Mutating a minibinder against an alanine acetyltransferase

An isoleucine on a surface loop marks this site on an alanine acetyltransferase from Alteromonadales. A 66-residue minibinder meets that loop and its surroundings with two helices and a loop of its own. All structures and outcomes here are computed predictions, untested by experiment.

Target: MKSIPELKTENMIISVLNPIDFELLVKYENENRIYLSQWEPTRSPTYFSLEYTHKRVESNFKKFKSGSSISLVGFDKEQSKIICLCTFSNIVHGPFQACSLGYSISEKEQGKGLMFEMLQTSIQYVFDEYQLHRIMANFIPSNIRSKKLLNRLGFQKEGFAKSYLKIAGSWQDHVLTSKLNPS

Starting binder: SRIEIYNPRVAVRRIKAASDEVAEFKLSFLRSEGAAEEHLRDLRDAHRAGASSAELLRALRRVING

Backbone model:
């Protein structure tokens, strides 16, 4: 069974959110609900409830233990709140050796290099720990922050997906990118 | 089999601050991970009594090590 990581960076402690601490995600999502909604599928009010969030954190924890996904949170140094988060999903081995990446950051924590710090450390960990060859990440073209961030992280454009996801009530095109394991 | 909690002292801080409703979700998780009902009851009772962080940590450690 894979041990829970503890990745210490300059400004954060990065780990898997234990379900015993699920209310930190409740707070993160509720505080950033309006800000993040422009980049996310439409959510019912039930999505933000204690019960549903607890079930999601439990589900993410089970996927981590089984090795099919890893959902990481970046805590502040005091571990009092979640600054940002990322999920590496659909981890598939064999000839594929790849996964998909999604991420978000608290509105109040933007513009400080923290999402780059989170992803730089987490991407390296996932490449090494899961022995993956590539990580895929997609972004809505108007999301300039994500475009610049993924470019800075060394992701390369591979394609364009028309009407890829329904985001904020409308089907949105996505730019398709990937990063290859440098080692 | 031991229940994995990244930082029990931080978890205790959050249990101490939790409402009864939030605490019950935490107990539900621990139960699903195989915690003994005796240890869960002790942890619940300590929380509802407003026990100190040291008392909660001892109760939590019995749950995770039990």
């Amino acid at each position: 069974m894979k041990s829970i990581p503890e990745l210490k960076t300059e400004n954060m402690i990065i780990s898997v959110l234990n379900p015993i601490d699920f209310e930190l995600l409740v707070k993160y999502e509720n505080e950033n609900r309006i800000y993040l909604s422009q980049w996310e599928p439409t959510r019912s009010p039930t999505y933000f409830s204690l019960e549903y969030t607890h079930k999601r954190v439990e589900s993410n924890f089970k996927k981590f233990k089984s090795g099919s996904s890893i959902s990481l949170v970046g805590f502040d140094k005091e571990q009092s709140k979640i600054i940002c988060l990322c999920t590496f999903s659909n981890i598939v081995h064999g000839p594929f050796q790849a996964c998909s990446l999604g991420y978000s950051i608290s509105e109040k924590e933007q513009g400080k290099g923290l999402m780059f710090e989170m992803l730089q450390t987490s991407i390296q960990y996932v490449f090494d720990e899961y022995q993956l060859h590539r990580i895929m990440a997609n972004f809505i073209p108007s999301n300039i922050r994500s475009k610049k961030l993924l470019n800075r992280l060394g992701f390369q454009k591979e394609g364009f997906a028309k009407s890829y996801l329904k985001i904020a009530g409308s089907w949105q095109d996505h730019v398709l990118t990937s990063k290859l394991n440098p080692s | 089999s031991r229940i994995e909690i990244y930082n029990p002292r931080v978890a205790v801080r959050r249990i101490k601050a939790a409402s009864d409703e939030v605490a019950e979700f935490k107990l539900s998780f621990l139960r699903s991970e195989g915690a003994a009902e005796e240890h869960l009851r002790d942890l619940r009772d300590a929380h509802r009594a407003g026990a100190s962080s040291a008392e909660l940590l001892r109760a939590l450690r019995r749950v995770i090590n039990g």

Every mutation is made in the binder, and each mutant is compared with the running best, initially the starting design.

Mutant 1. Binder F29, on helix 2, rests against target P19, I20, E58 and F61. Does F29→R strengthen or weaken the predicted complex? Result: It weakens it. Arginine keeps only target P19, and hydrogen bonds to target N18, H54 and Q79 disappear elsewhere. A flexible, charged chain probably covers this largely nonpolar patch less well than a ring.

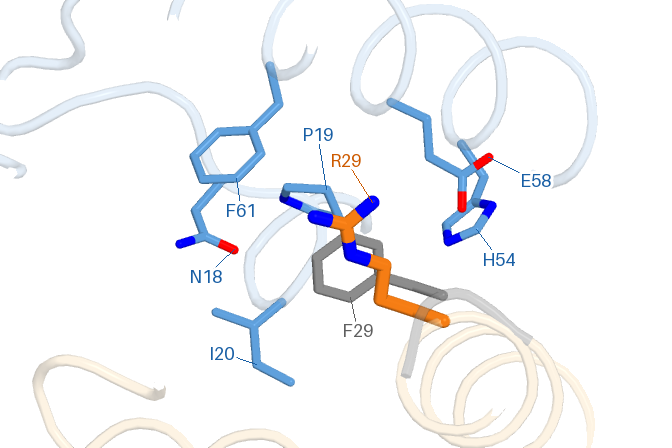
F29→R near target P19, I20, E58 and F61, with the old side chain gray, the new one orange and target residues blue. These views use one predicted model apiece and draw its polar contacts as dashes; the description keeps to bonds found in a majority of the models.

Mutant 2. Binder loop residue Y6 lies against target E6 and hydrogen-bonds to it. With Y6→P, would the binder be expected to hold on more firmly? Result: Yes, more firmly, and this becomes the running best. Proline contacts target I4, while binder N7 gains hydrogen bonds to target E6 and Q79. Proline restricts the backbone, which may steady the loop in a useful shape.

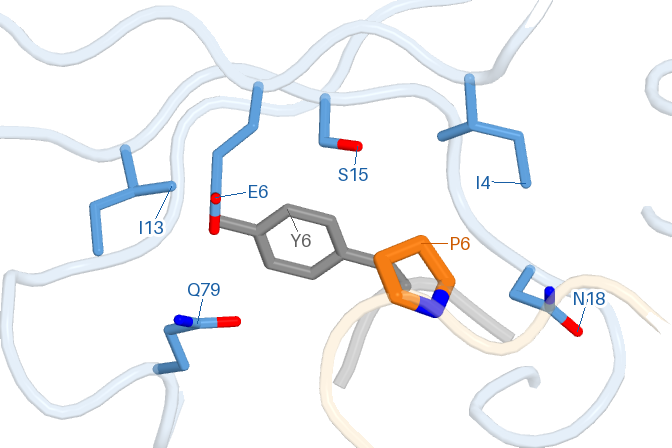
Y6→P near target I4, E6 and Q79.

Mutant 3. Binder F29 now touches target P19, I20 and F61. Does F29→W give the target a stronger predicted partner than the running best? Result: Yes, a stronger partner, and the mutation is carried forward. Tryptophan keeps those contacts and reaches target E58, although the binder loop loses hydrogen bonds to target I4, E6 and Q79. The larger ring plausibly covers the patch more fully.

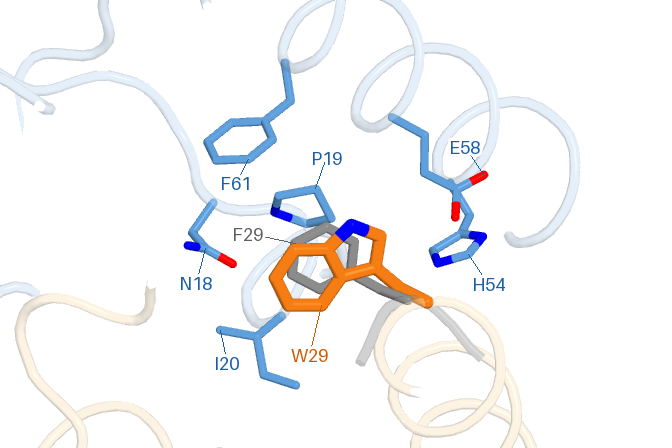
F29→W near target P19, I20, E58 and F61.

Mutant 4. Binder W29 spans target P19, I20, E58 and F61. Is it true that W29→I would impair predicted recognition? Result: True, and severely. Isoleucine keeps target I20 but trades the rest for F22 and H54, and binder I5 and A11 lose touch with target I20. A short, branched side chain seems unable to replace a broad aromatic face.

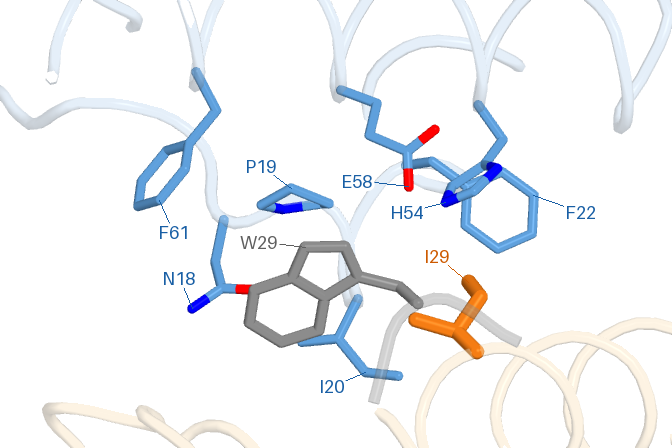
W29→I near target I20, F22, H54 and F61.

Mutant 5. Binder L30, on helix 2, leans on target I20. Say we introduce L30→V: gain, loss or no real change in predicted binding? Result: A large loss. Valine makes no lasting target contact, binder A11 leaves target I20, and binder F25 leaves target L50. Valine is shorter and less suited to helices than leucine, and either property could contribute.

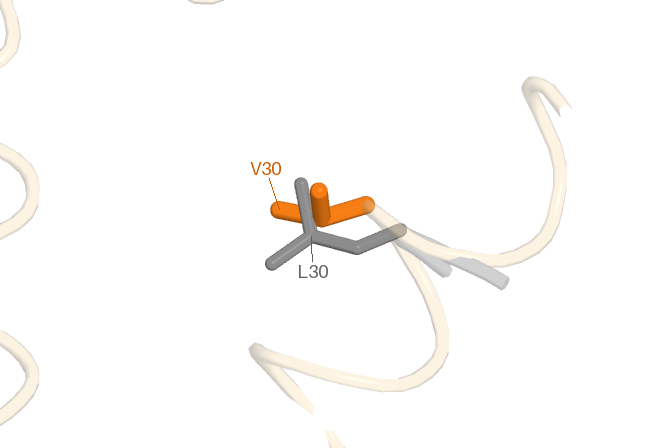
L30→V, with the previous binder superimposed on the new pose.

Mutant 6. Binder F25, on helix 2, nestles against target F22, L50, E51 and H54, with a backbone hydrogen bond to H54. Does F25→R strengthen or weaken the modelled complex? Result: It weakens it. Arginine retains all of this except target L50, and the binder loop gains hydrogen bonds. Nonpolar contact with that leucine likely matters.

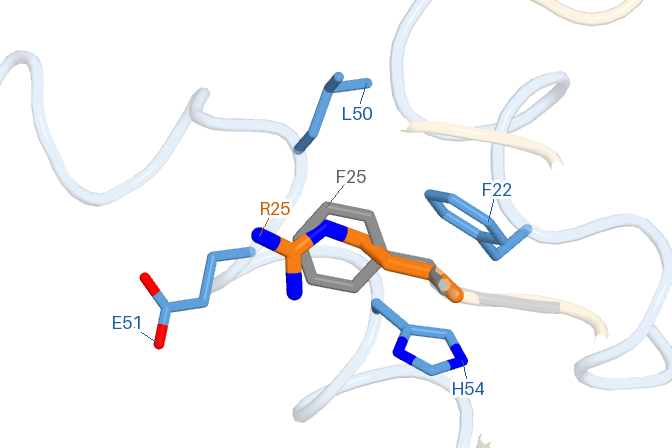
F25→R near target F22, L50, E51 and H54.

Mutant 7. Binder K26, on helix 2, lies along target I20, hydrogen-bonds to its backbone and forms a salt bridge with target E23. With K26→Q, would the predicted hold be firmer? Result: No, about as firm as before, so lysine stays. Glutamine loses the salt bridge but keeps both interactions with target I20, as nearby contacts shuffle. The charge appears dispensable.

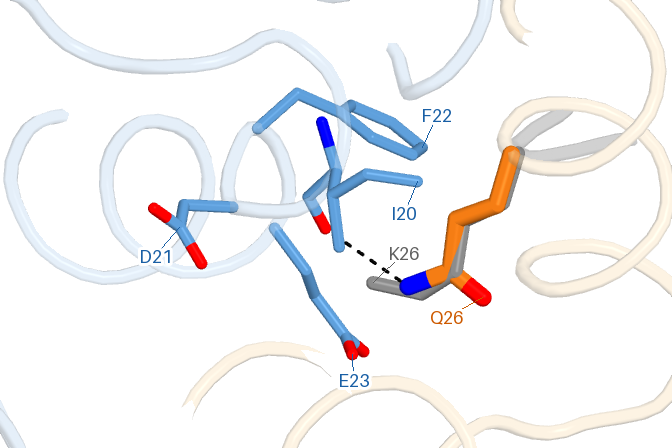
K26→Q near target I20 and E23.

Mutant 8. Binder loop residue I5 touches target I20. Is I5→F expected to give the target a stronger partner? Result: No, a weaker one. Phenylalanine still reaches target I20, but binder A11 no longer does. The ring may crowd this spot, though that lost contact is an incomplete explanation, since K26→Q loses it without penalty.

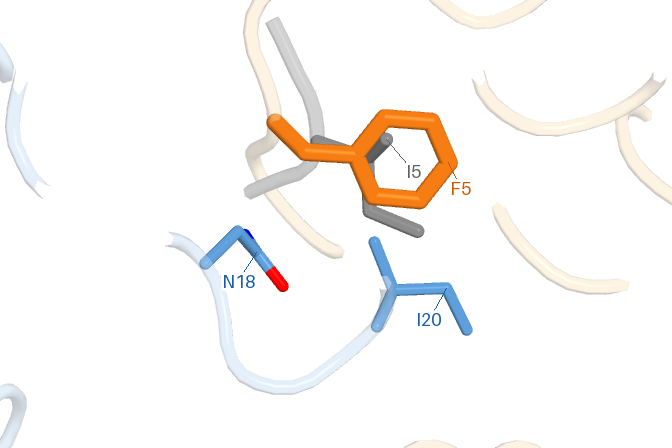
I5→F near target N18 and I20.

Mutant 9. Binder R14, on helix 1, contacts target D21 and L24, with a salt bridge to D21 and a hydrogen bond to the target Q79 backbone. Is it true that R14→L would impair predicted recognition? Result: Not true; predicted recognition improves, making this the running best. Leucine keeps the packing without either polar bond, while binder V10 meets target Q79 and binder W29 meets target N18. Exposed salt bridges often contribute little, and a compact nonpolar group may suit target L24 better.

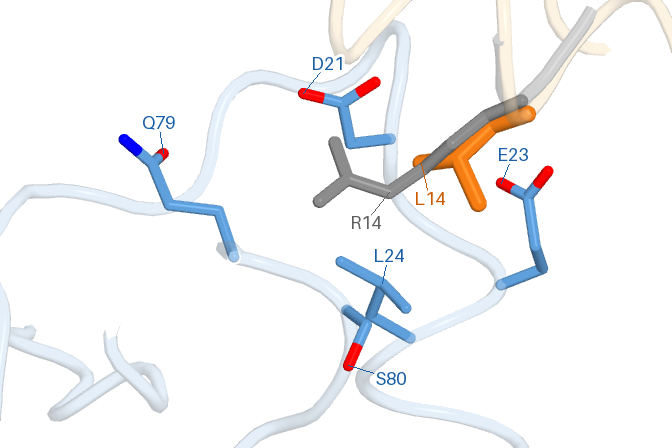
R14→L near target D21, L24 and Q79.

Mutant 10. Binder F25 still covers target F22, L50, E51 and H54. Say we make F25→A: gain, loss or no real change in computed binding? Result: Loss. Alanine keeps target F22, H54 and the backbone hydrogen bond, but misses L50 and E51. As with arginine, losing target L50 suggests that the ring's nonpolar reach is useful.

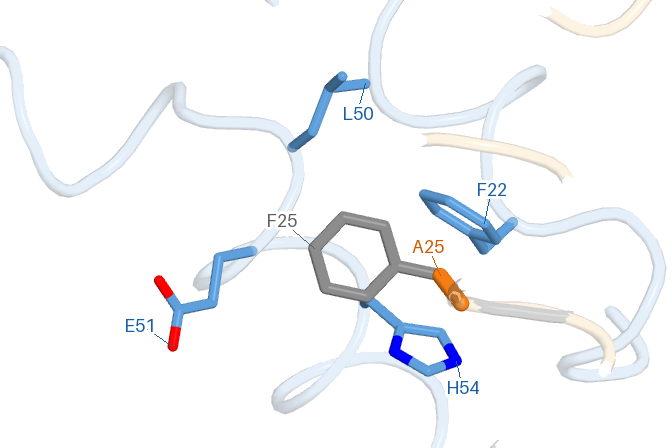
F25→A near target F22, L50, E51 and H54.

Mutant 11. Binder loop residue E4 touches target I4, makes a backbone hydrogen bond to target N18 and pairs its charge with target K65. Does E4→D strengthen or weaken the predicted complex? Result: It does neither, and glutamate stays. Aspartate preserves each interaction, so the shorter acid apparently reaches far enough.

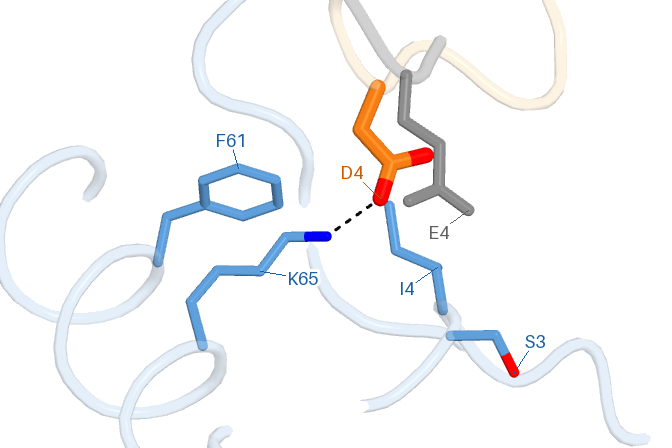
E4→D near target I4 and K65.

Mutant 12. Binder A11, on helix 1, sits against target I20. With A11→Y, would the modelled binder hold on more firmly? Result: No, far less firmly. Tyrosine touches target I20, but binder W29 loses target N18 and I20. The bulky ring probably prevents a close fit around the target loop.

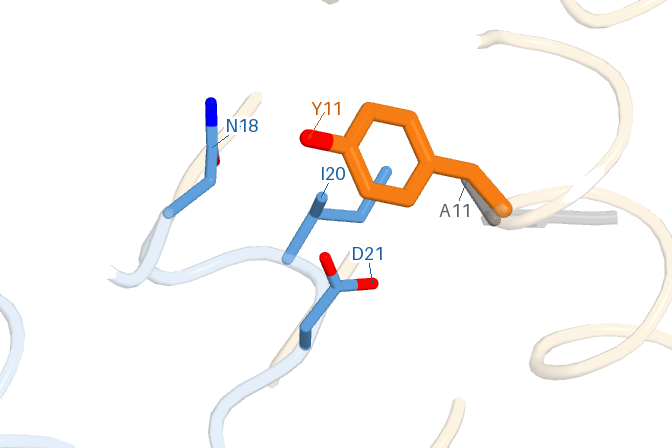
A11→Y near target N18, I20 and D21.

Mutant 13. Binder loop residue N7 now only grazes target Q79. Does N7→K make a stronger predicted partner? Result: No, an equivalent one, and it is not kept. Lysine forms a salt bridge with target E6, while binder W29 loses target N18. These changes may cancel, or both may be minor.

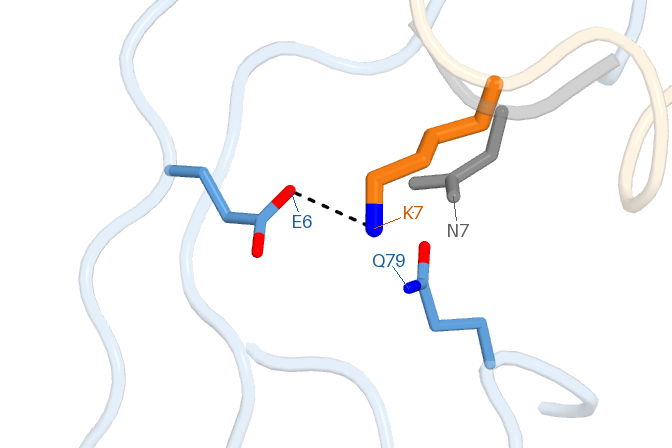
N7→K near target E6 and Q79.

Mutant 14. Binder K26 still engages target E23 and both packs against and hydrogen-bonds to target I20. Is it true that K26→H would impair modelled recognition? Result: True, it is impaired. Histidine touches target I20 and F22 but makes neither polar bond, and other contacts rearrange. Since glutamine manages without the salt bridge, the missing hydrogen bond to the target backbone is the likelier cause.

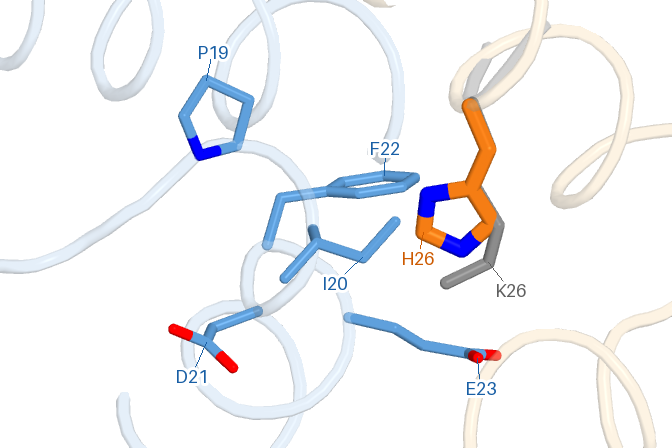
K26→H near target I20, F22 and E23.

Mutant 15. Binder N7 remains in faint contact with target Q79. Say we introduce N7→L: gain, loss or no real change in predicted binding? Result: Loss. Leucine settles against target E6, F75 and Q79, and target K65 switches its salt bridge from binder E4 to binder E33. The contacts offer no clear explanation, though leucine may suit its polar neighbors less well than asparagine or lysine.

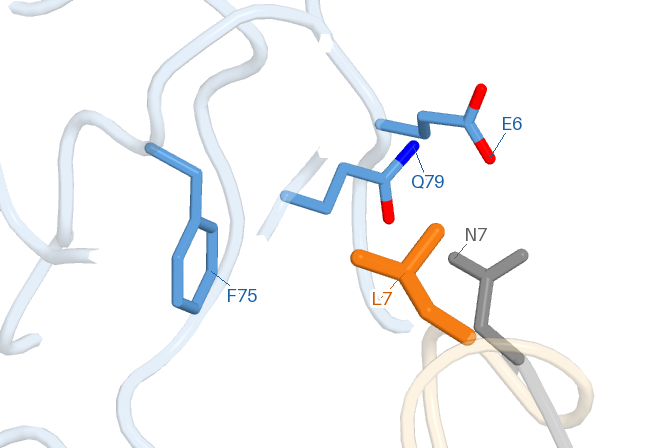
N7→L near target E6, F75 and Q79.

Mutant 16. Binder E21, on helix 2, rests on target L50. Does E21→D strengthen or weaken the computed complex? Result: It does neither, so the running best stands. Aspartate scarcely reaches target L50, suggesting that this particular contact contributes little.

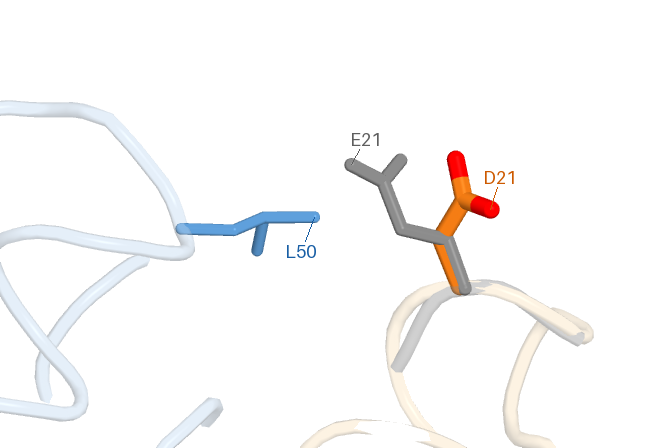
E21→D near target L50.

The best design overall carries Y6→P/R14→L/F29→W. It ranks far above the start, and its interface is predicted with confidence.

Final binder: SRIEIPNPRVAVRLIKAASDEVAEFKLSWLRSEGAAEEHLRDLRDAHRAGASSAELLRALRRVING

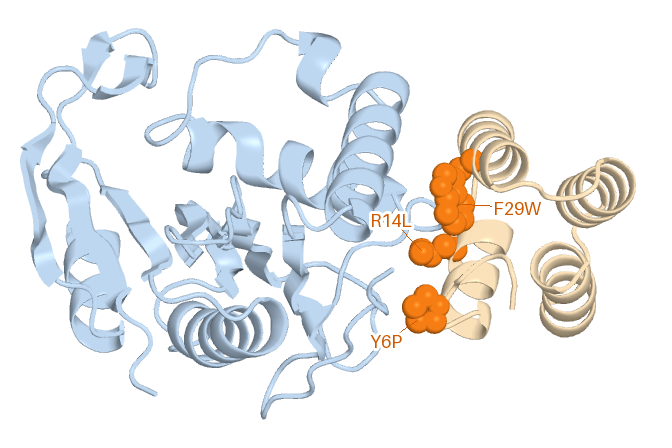
The final complex, with the target pale blue, the binder pale orange and the side chains of Y6→P/R14→L/F29→W as orange spheres.

What does this target want from a binder? The predictions favor a snug nonpolar fit around target I20, with isoleucine at binder position 5, a small alanine at 11 and leucine at 30. Aromatic rings extend the interface: tryptophan at binder 29 across target P19, I20, E58 and F61, and phenylalanine at binder 25 against target F22, L50 and H54. Binder 26 does best with a side chain that hydrogen-bonds to the target I20 backbone, as lysine and glutamine do. Proline is favored at binder 6 and leucine at 14, while either acid serves at binder 4 and 21.

The predictions argue against bulky rings at binder 5 or 11, valine at 30, histidine at 26, leucine at 7, and smaller or charged replacements for the rings at 25 and 29. Close fit appears to count for more here than any of the salt bridges tested.